Side-chain swaps in an antibody Fv modelled against a bacterial OmpA family protein

The target was a bacterial OmpA family protein, possibly a single domain of it: MKPDGAKILDRLVEFLNQNPDKRVELEGHADWIGTEKYNQGLSERRAASVRNYLVKKGINLNRITTRGFGELKPIADNKTREGRAKNRRVEVKVR

The starting Fv, numbered sequentially along each chain, was: VH: QVQLVETGGGLVQPGGSLRLSCEASEITLSKYEMTWVRQAPGKGLEWVSLIDEDGNTILSDSLKGRFTVSRDNSKNTMNLEMNSLRAGDTAVYYCARLSGINSRSIDVWGQGTTVTVSS VL: AIQLTQSPSSLSASVGDRVTITCQATHDLYTELNWYQQKPGKAPKLLIYDADTLETGVPSRFSGSGFGTTFTFTISSLQPEDIATYFCHQTYDSEQIFGPGTKVEIK

Here is the predicted structure of the unmutated complex.
Amino acid sequence: MKPDGAKILDRLVEFLNQNPDKRVELEGHADWIGTEKYNQGLSERRAASVRNYLVKKGINLNRITTRGFGELKPIADNKTREGRAKNRRVEVKVR
Amino acid sequence: QVQLVETGGGLVQPGGSLRLSCEASEITLSKYEMTWVRQAPGKGLEWVSLIDEDGNTILSDSLKGRFTVSRDNSKNTMNLEMNSLRAGDTAVYYCARLSGINSRSIDVWGQGTTVTVSS
Amino acid sequence: AIQLTQSPSSLSASVGDRVTITCQATHDLYTELNWYQQKPGKAPKLLIYDADTLETGVPSRFSGSGFGTTFTFTISSLQPEDIATYFCHQTYDSEQIFGPGTKVEIK
């Protein structure tokens, strides 16, 4: 059973509401399927989709920054389906 | 207008082979990710394969080893070679273009070509 | 692999009704889900991409929403020409799975 990303982000919203001085950086990533140019854009769109979700839930836009890293920062083996699934992600950095 | 036309469909016996071609007009295929999608009679859509701008290919796991996708840039065509055909491969096969700008959504579809595998 | 389900599998509604179709995924897709319309005997047509973005030329009565694993497609006021099967489509994974489809008919 896979966790619902919306539920995970709702917990992040709760944390940010309880800690109004905290900011977040959203870092988008892709696996290596496709061109580097495509994956840079994709990683940026993934981070933006999470930002848009937080904003819809009431988090002020000025507390959120986004970056895309394309396929260039893998955390798992891109040669396997399981590794590629782990690489397709948005990392949340609380500041 | 952008048009994709599939050819090469037909009736084939189980175990046989067919080669489908997709010819494009008004676009250069190598500038886009391209895909094959099939639909069995009365059934839903099933993704078959993708070929990217650089010519790298991905096939559906269930079709690996039997199908091959390729592109001929000089003829502006994409091809699907199908081997070891089974009754379950009977379908309309669509050639399709991925948007590439905003997503891998499919914004142009061909009319489809019918493959019938019958013993 | 990612699996998609759609509900309902079919529906019948009157002209002017609001119609809602749900797509569920086994994995978080972020917003990487699209919607297509297929009329009988025709190739599919893209209506909505990235969960909620309307394709150029598509009437504004069509809309989409969702994030993660649950996505909704809505026709705000059903028209006779909307008789079709509607498919969701994920592009989060390289193996780009379609949902099973929802057939929409007019009463």

All structures and effects on binding were estimates from a prediction model, and none was measured.

The first step was VH D52S/S105I. D52, in CDR-H2, grazed target G34, and S105, in CDR-H3, had no lasting target contact. With these swaps applied, predicted binding was greatly enhanced, and the variant became the current lead. Neither new residue held a contact, but VL D50 gained a salt bridge to target R45, VL Y30 settled against target R46, and the backbone of VH R104 hydrogen-bonded to target Y38. The benefit was probably indirect and could not be assigned to either swap.

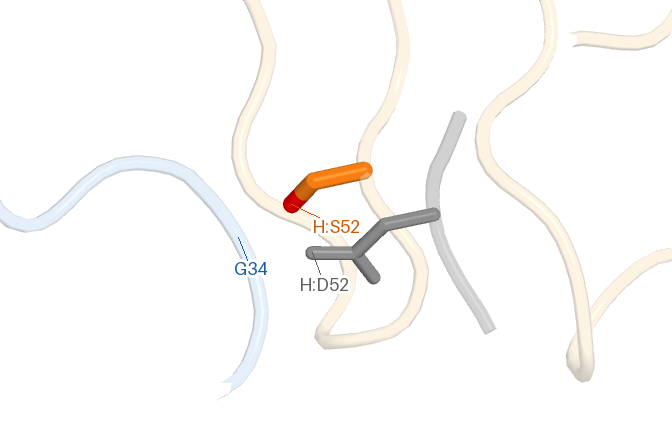
VH D52S near target G34, with the old side chain gray, the new one orange and target residues blue. These views use one predicted model apiece and draw its polar contacts as dashes; the description keeps to bonds found in a majority of the models.

The next step, VL Y30K/T31S, altered CDR-L1. Y30 lay against target R46, V50 and V90 and hydrogen-bonded to the V90 backbone, while T31 rested on target S49. Built from the current lead, the variant was predicted to be by far the weaker binder. The model could not place it reliably. Lysine probably suited this site poorly, lacking the ring and bringing positive charge near target arginines.

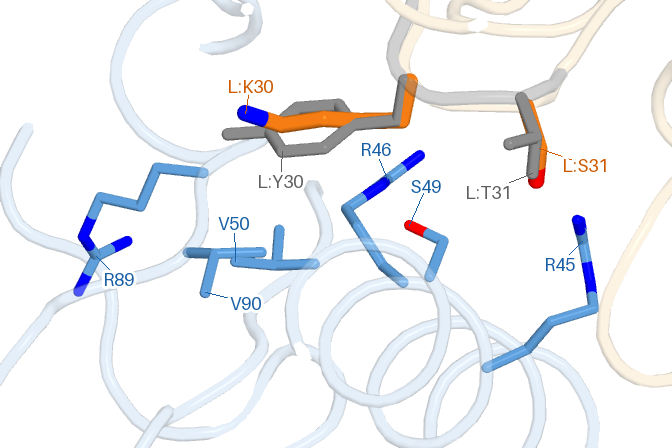
VL Y30K/T31S overlaid on the earlier design's pose, with target R45, R46, S49, V50, R89 and V90.

VH I101W with VL Y30W replaced a CDR-H3 residue that brushed target Y38, along with the same tyrosine. The predicted effect was strongly unfavorable. VH W101 stayed peripheral, while VL W30 met target L9 and V50 but gave up R46 and the V90 hydrogen bond. VL T31 and F67 also lost contacts, suggesting that the larger ring fitted differently and disturbed its neighbors.

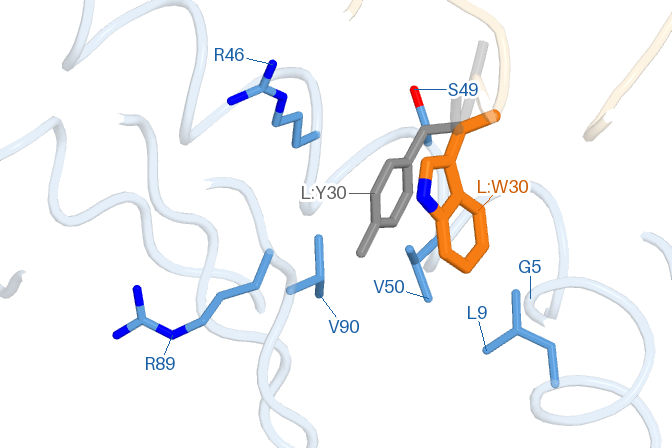
VL Y30W among target L9, R46, V50 and V90.

VH I101L was then paired with VL E95W, in CDR-L3. I101 skimmed target Y38, and E95 formed a salt bridge with target R81. With this pair applied, modelled binding was reduced. Leucine made the same marginal contact, and tryptophan leaned on R81 without offering a countercharge, so the lost salt bridge was the likelier cause.

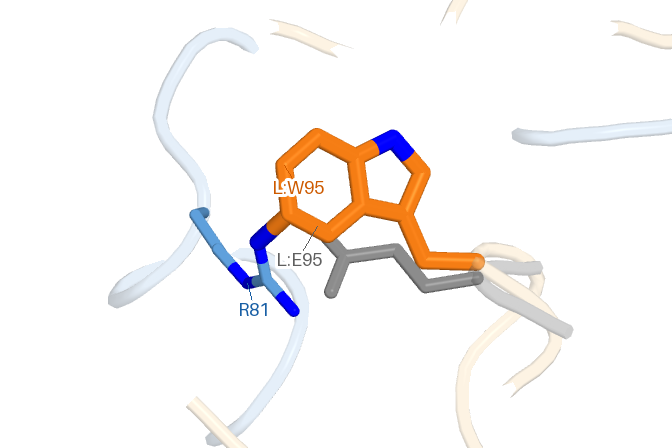
VL E95W beside target R81.

VH I101A/VL T31G shortened the side chains next to target Y38 and S49, respectively. The resulting variant was the weaker binder in the prediction. Glycine left S49 without this partner, and VL Y30 slipped off target R46. A new salt bridge between VL D52 and target K56 apparently did not make up for the looser CDR-L1 packing.

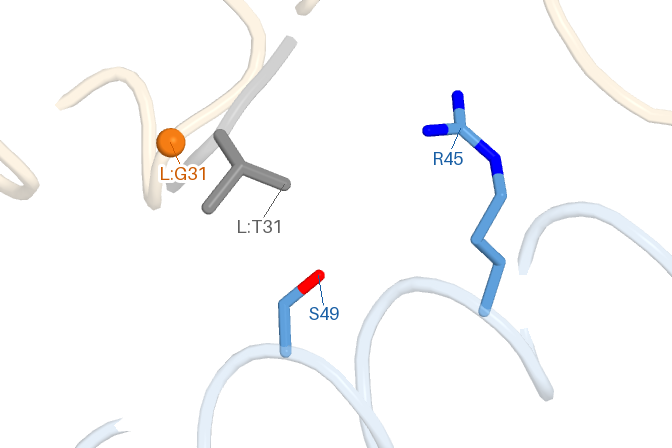
VL T31G near target R45 and S49.

The following step combined VH I101Y with VL H27Y. I101 was at the edge of target Y38, and H27, in CDR-L1, had lost its starting contact with target K2. The pair was computed to be favorable and became the current lead. VL Y27 lay against K2, VL Y30 regained target R89, and VH Y101 only brushed target K37 and Y38. A ring covering the lysine's aliphatic stem plausibly helped, although neither swap was tested alone.

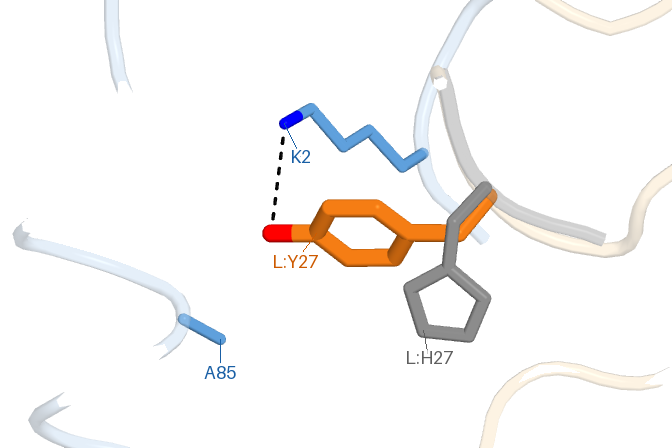
VL H27Y with target K2 and A85.

VH R104H/VL Y30L changed two well-connected residues. R104, in CDR-H3, hydrogen-bonded to the backbone of target I33 and both bonded to and lay against target Y38, while Y30 spanned target R46, V50, R89 and V90. With both swaps applied, expected binding was sharply reduced. Histidine kept Y38 but missed I33, and leucine retained only R46. Both side chains were probably too short to supply the original hydrogen bonds to the target backbone.

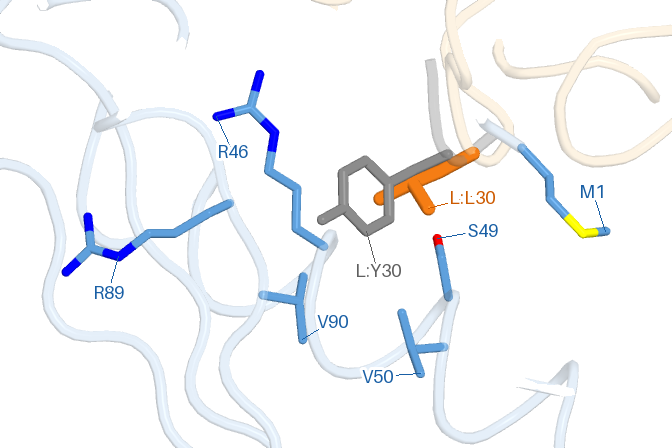
VL Y30L with target R46, V50, R89 and V90.

VH G100P/R104I replaced a glycine grazing target Y38 and the arginine that linked target I33 and Y38. This variant was modelled as much the weaker binder. The pose shifted, isoleucine made only glancing contact with target Y38 and L42, and VH I58 left I33. Isoleucine has no side-chain hydrogen-bond donor, and proline may also have constrained the loop.

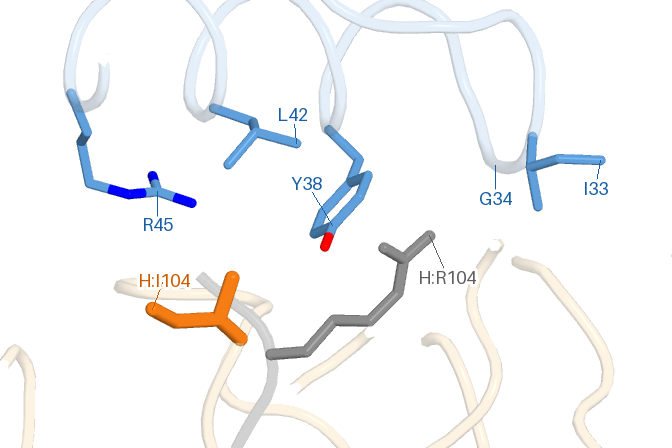
VH R104I with target I33, Y38 and L42.

In VH Y101N/VL D93Y, the tyrosine had skirted target K37 and Y38, and the CDR-L3 aspartate had lain against target R88 in a salt bridge. The computed effect was highly unfavorable. No dependable binding arrangement emerged, so the new contacts were unknown. Removing the charge partner of R88 was a plausible cause.

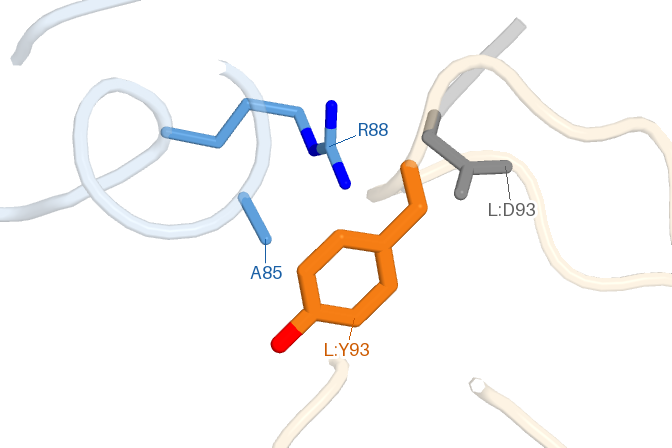
VL D93Y near target A85 and R88.

VL D28W/Y92W came next. D28, in CDR-L1, touched target K2 and G5, and Y92, in CDR-L3, contacted and hydrogen-bonded to target R46 and R88. With the tryptophans in place, predicted binding was reduced. W28 traded K2 for target A6, while W92 kept its packing but lost the bond to the R88 backbone. VL Y30 also left R46, so the added bulk may have rearranged contacts without improving them.

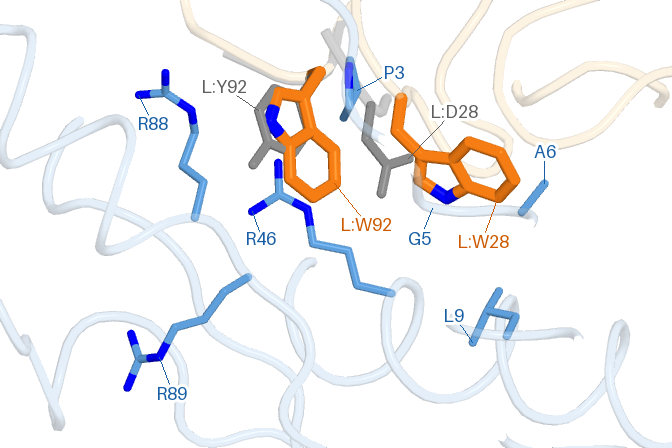
VL D28W/Y92W with target G5, A6, R46 and R88.

VL Y92R/E95Q replaced the tyrosine between target R46 and R88 and the glutamate paired with target R81. The variant was expected to be a far weaker binder than the current lead. Its position on the target could not be modelled with confidence. Adding a positive charge and removing a negative one probably clashed with this arginine-rich surface.

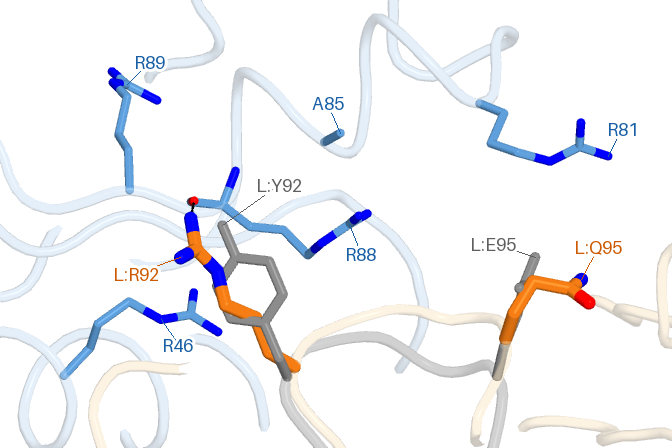
VL Y92R/E95Q with target R46, R81 and R88.

VL Y27F/D28V changed neighbors that both touched target K2, with D28 also reaching target G5. The prediction was unfavorable. F27 only grazed K2, V28 kept just G5, and VL T69 lost its hydrogen bond to target D4. The target's N-terminal stretch may have preferred the hydroxyl and carboxylate to purely nonpolar groups.

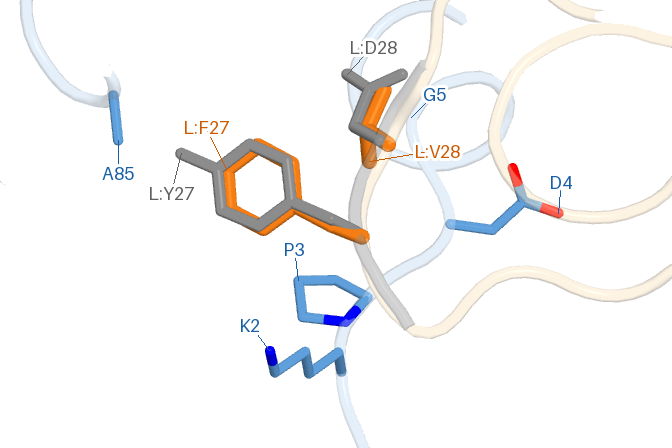
VL Y27F/D28V with target K2, D4 and G5.

VH I58L/VL D93S altered the CDR-H2 residue resting on target I33 and the aspartate bridging to target R88. With these swaps applied, computed binding was reduced. Leucine left I33 and merely brushed target R84, while serine scarcely reached R88. Either the lost hydrophobic contact or the lost salt bridge could have been responsible.

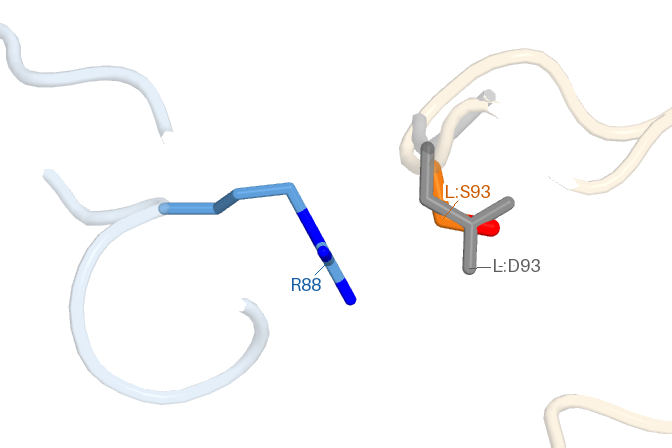
VL D93S beside target R88.

VH N102Q was combined with VL Y30S. N102, in CDR-H3, sat against target G41 and R45, bonding to R45 through its own backbone, and Y30 covered target R46, V50, R89 and V90. This variant was predicted to be much the weaker binder. Glutamine kept only G41, and serine just skimmed target S49. Like the other replacements for Y30, serine presumably could not both cover that patch and reach the V90 backbone.

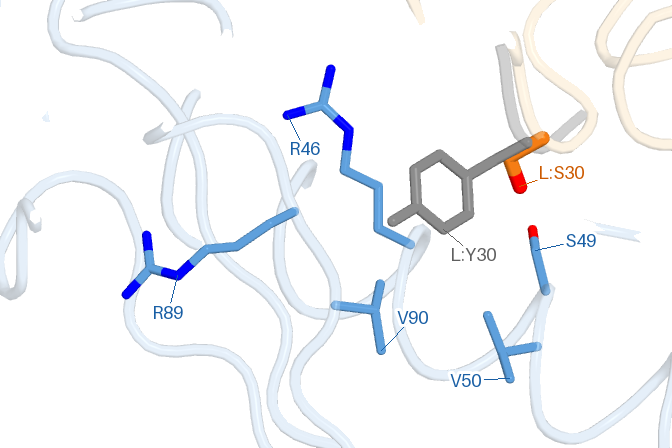
VL Y30S with target R46, S49, V50 and V90.

VL Y92N/Q96L replaced the tyrosine contacting target R46 and R88 and a CDR-L3 glutamine with no persistent target contact. The modelled effect was favorable, and the variant became the current lead. N92 gave up R46 but hydrogen-bonded to R88 through both backbone and side chain, while L96 stayed clear of the target. A small neutral amide may have suited R88 better than a ring or a positive charge, though an indirect contribution from L96 remained possible.

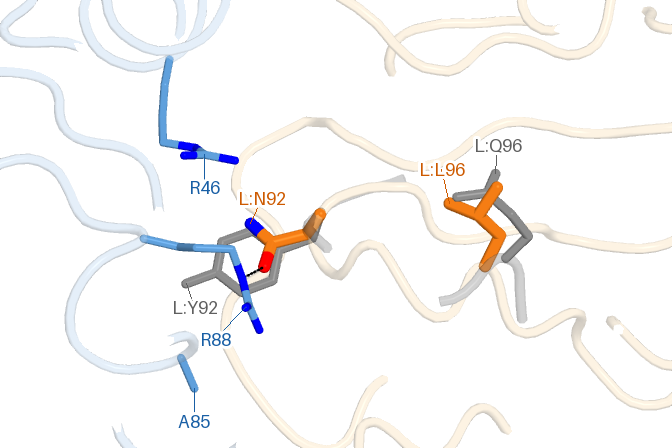
VL Y92N/Q96L with target R46, A85 and R88.

VH S103G/VL S94H changed a serine grazing target Y38 and R45 and another resting on target I33. With this pair applied, predicted binding was roughly maintained, and the current lead was kept. Both new residues preserved those contacts. The salt bridge from VL D50 to R45 was among several contacts lost elsewhere, and the contacts did not explain why this cost so little.

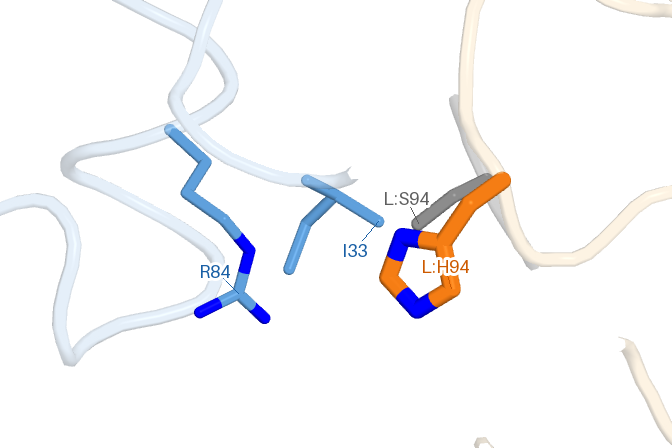
VL S94H near target I33 and R84.

The best design overall carried VH D52S/I101Y/S105I and VL H27Y/Y92N/Q96L. It had a confidently modelled interface and was predicted to bind far better than the starting Fv. Its sequence was: VH: QVQLVETGGGLVQPGGSLRLSCEASEITLSKYEMTWVRQAPGKGLEWVSLISEDGNTILSDSLKGRFTVSRDNSKNTMNLEMNSLRAGDTAVYYCARLSGYNSRIIDVWGQGTTVTVSS VL: AIQLTQSPSSLSASVGDRVTITCQATYDLYTELNWYQQKPGKAPKLLIYDADTLETGVPSRFSGSGFGTTFTFTISSLQPEDIATYFCHQTNDSELIFGPGTKVEIK

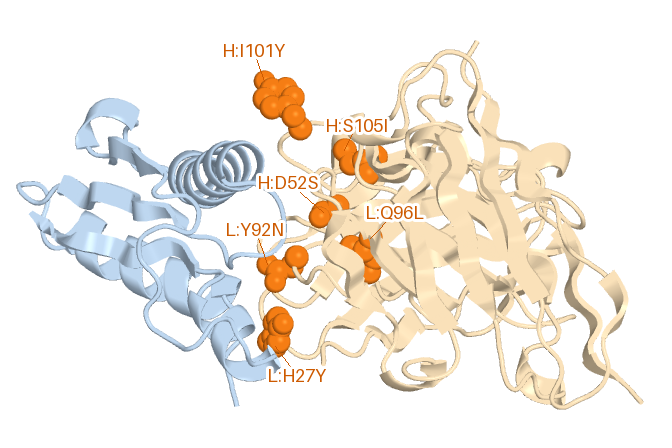
The whole final complex, with the target pale blue, the binder pale orange and side chains differing from the start as orange spheres.

Because swaps came in pairs, the preferences at individual positions were inferences. The predictions most consistently favored tyrosine at VL 30, covering target R46, V50, R89 and V90 and bonding to the V90 backbone. Beside it, VL T31 met target S49, and the untested framework residue VL F67 covered target L9, V50 and Y53. Arginine was favored at VH 104, reaching the target I33 backbone and lying against target Y38, supported by VH I58 on I33 and VH N102 on target G41 and R45.

The target's arginines were matched by acidic side chains: VL D50 with R45, VL E32 with R46, VL D93 with R88, and VL E95 and VH D61 with R81. The predictions also favored tyrosine at VL 27 against target K2 and asparagine at VL 92 beside target R88, each with its accompanying swap. They disfavored removing the acids at VL 28, 93 or 95, adding positive charge near the target's arginines, placing tryptophan in CDR-L1 or CDR-L3, and replacing VL Y30 or VH R104.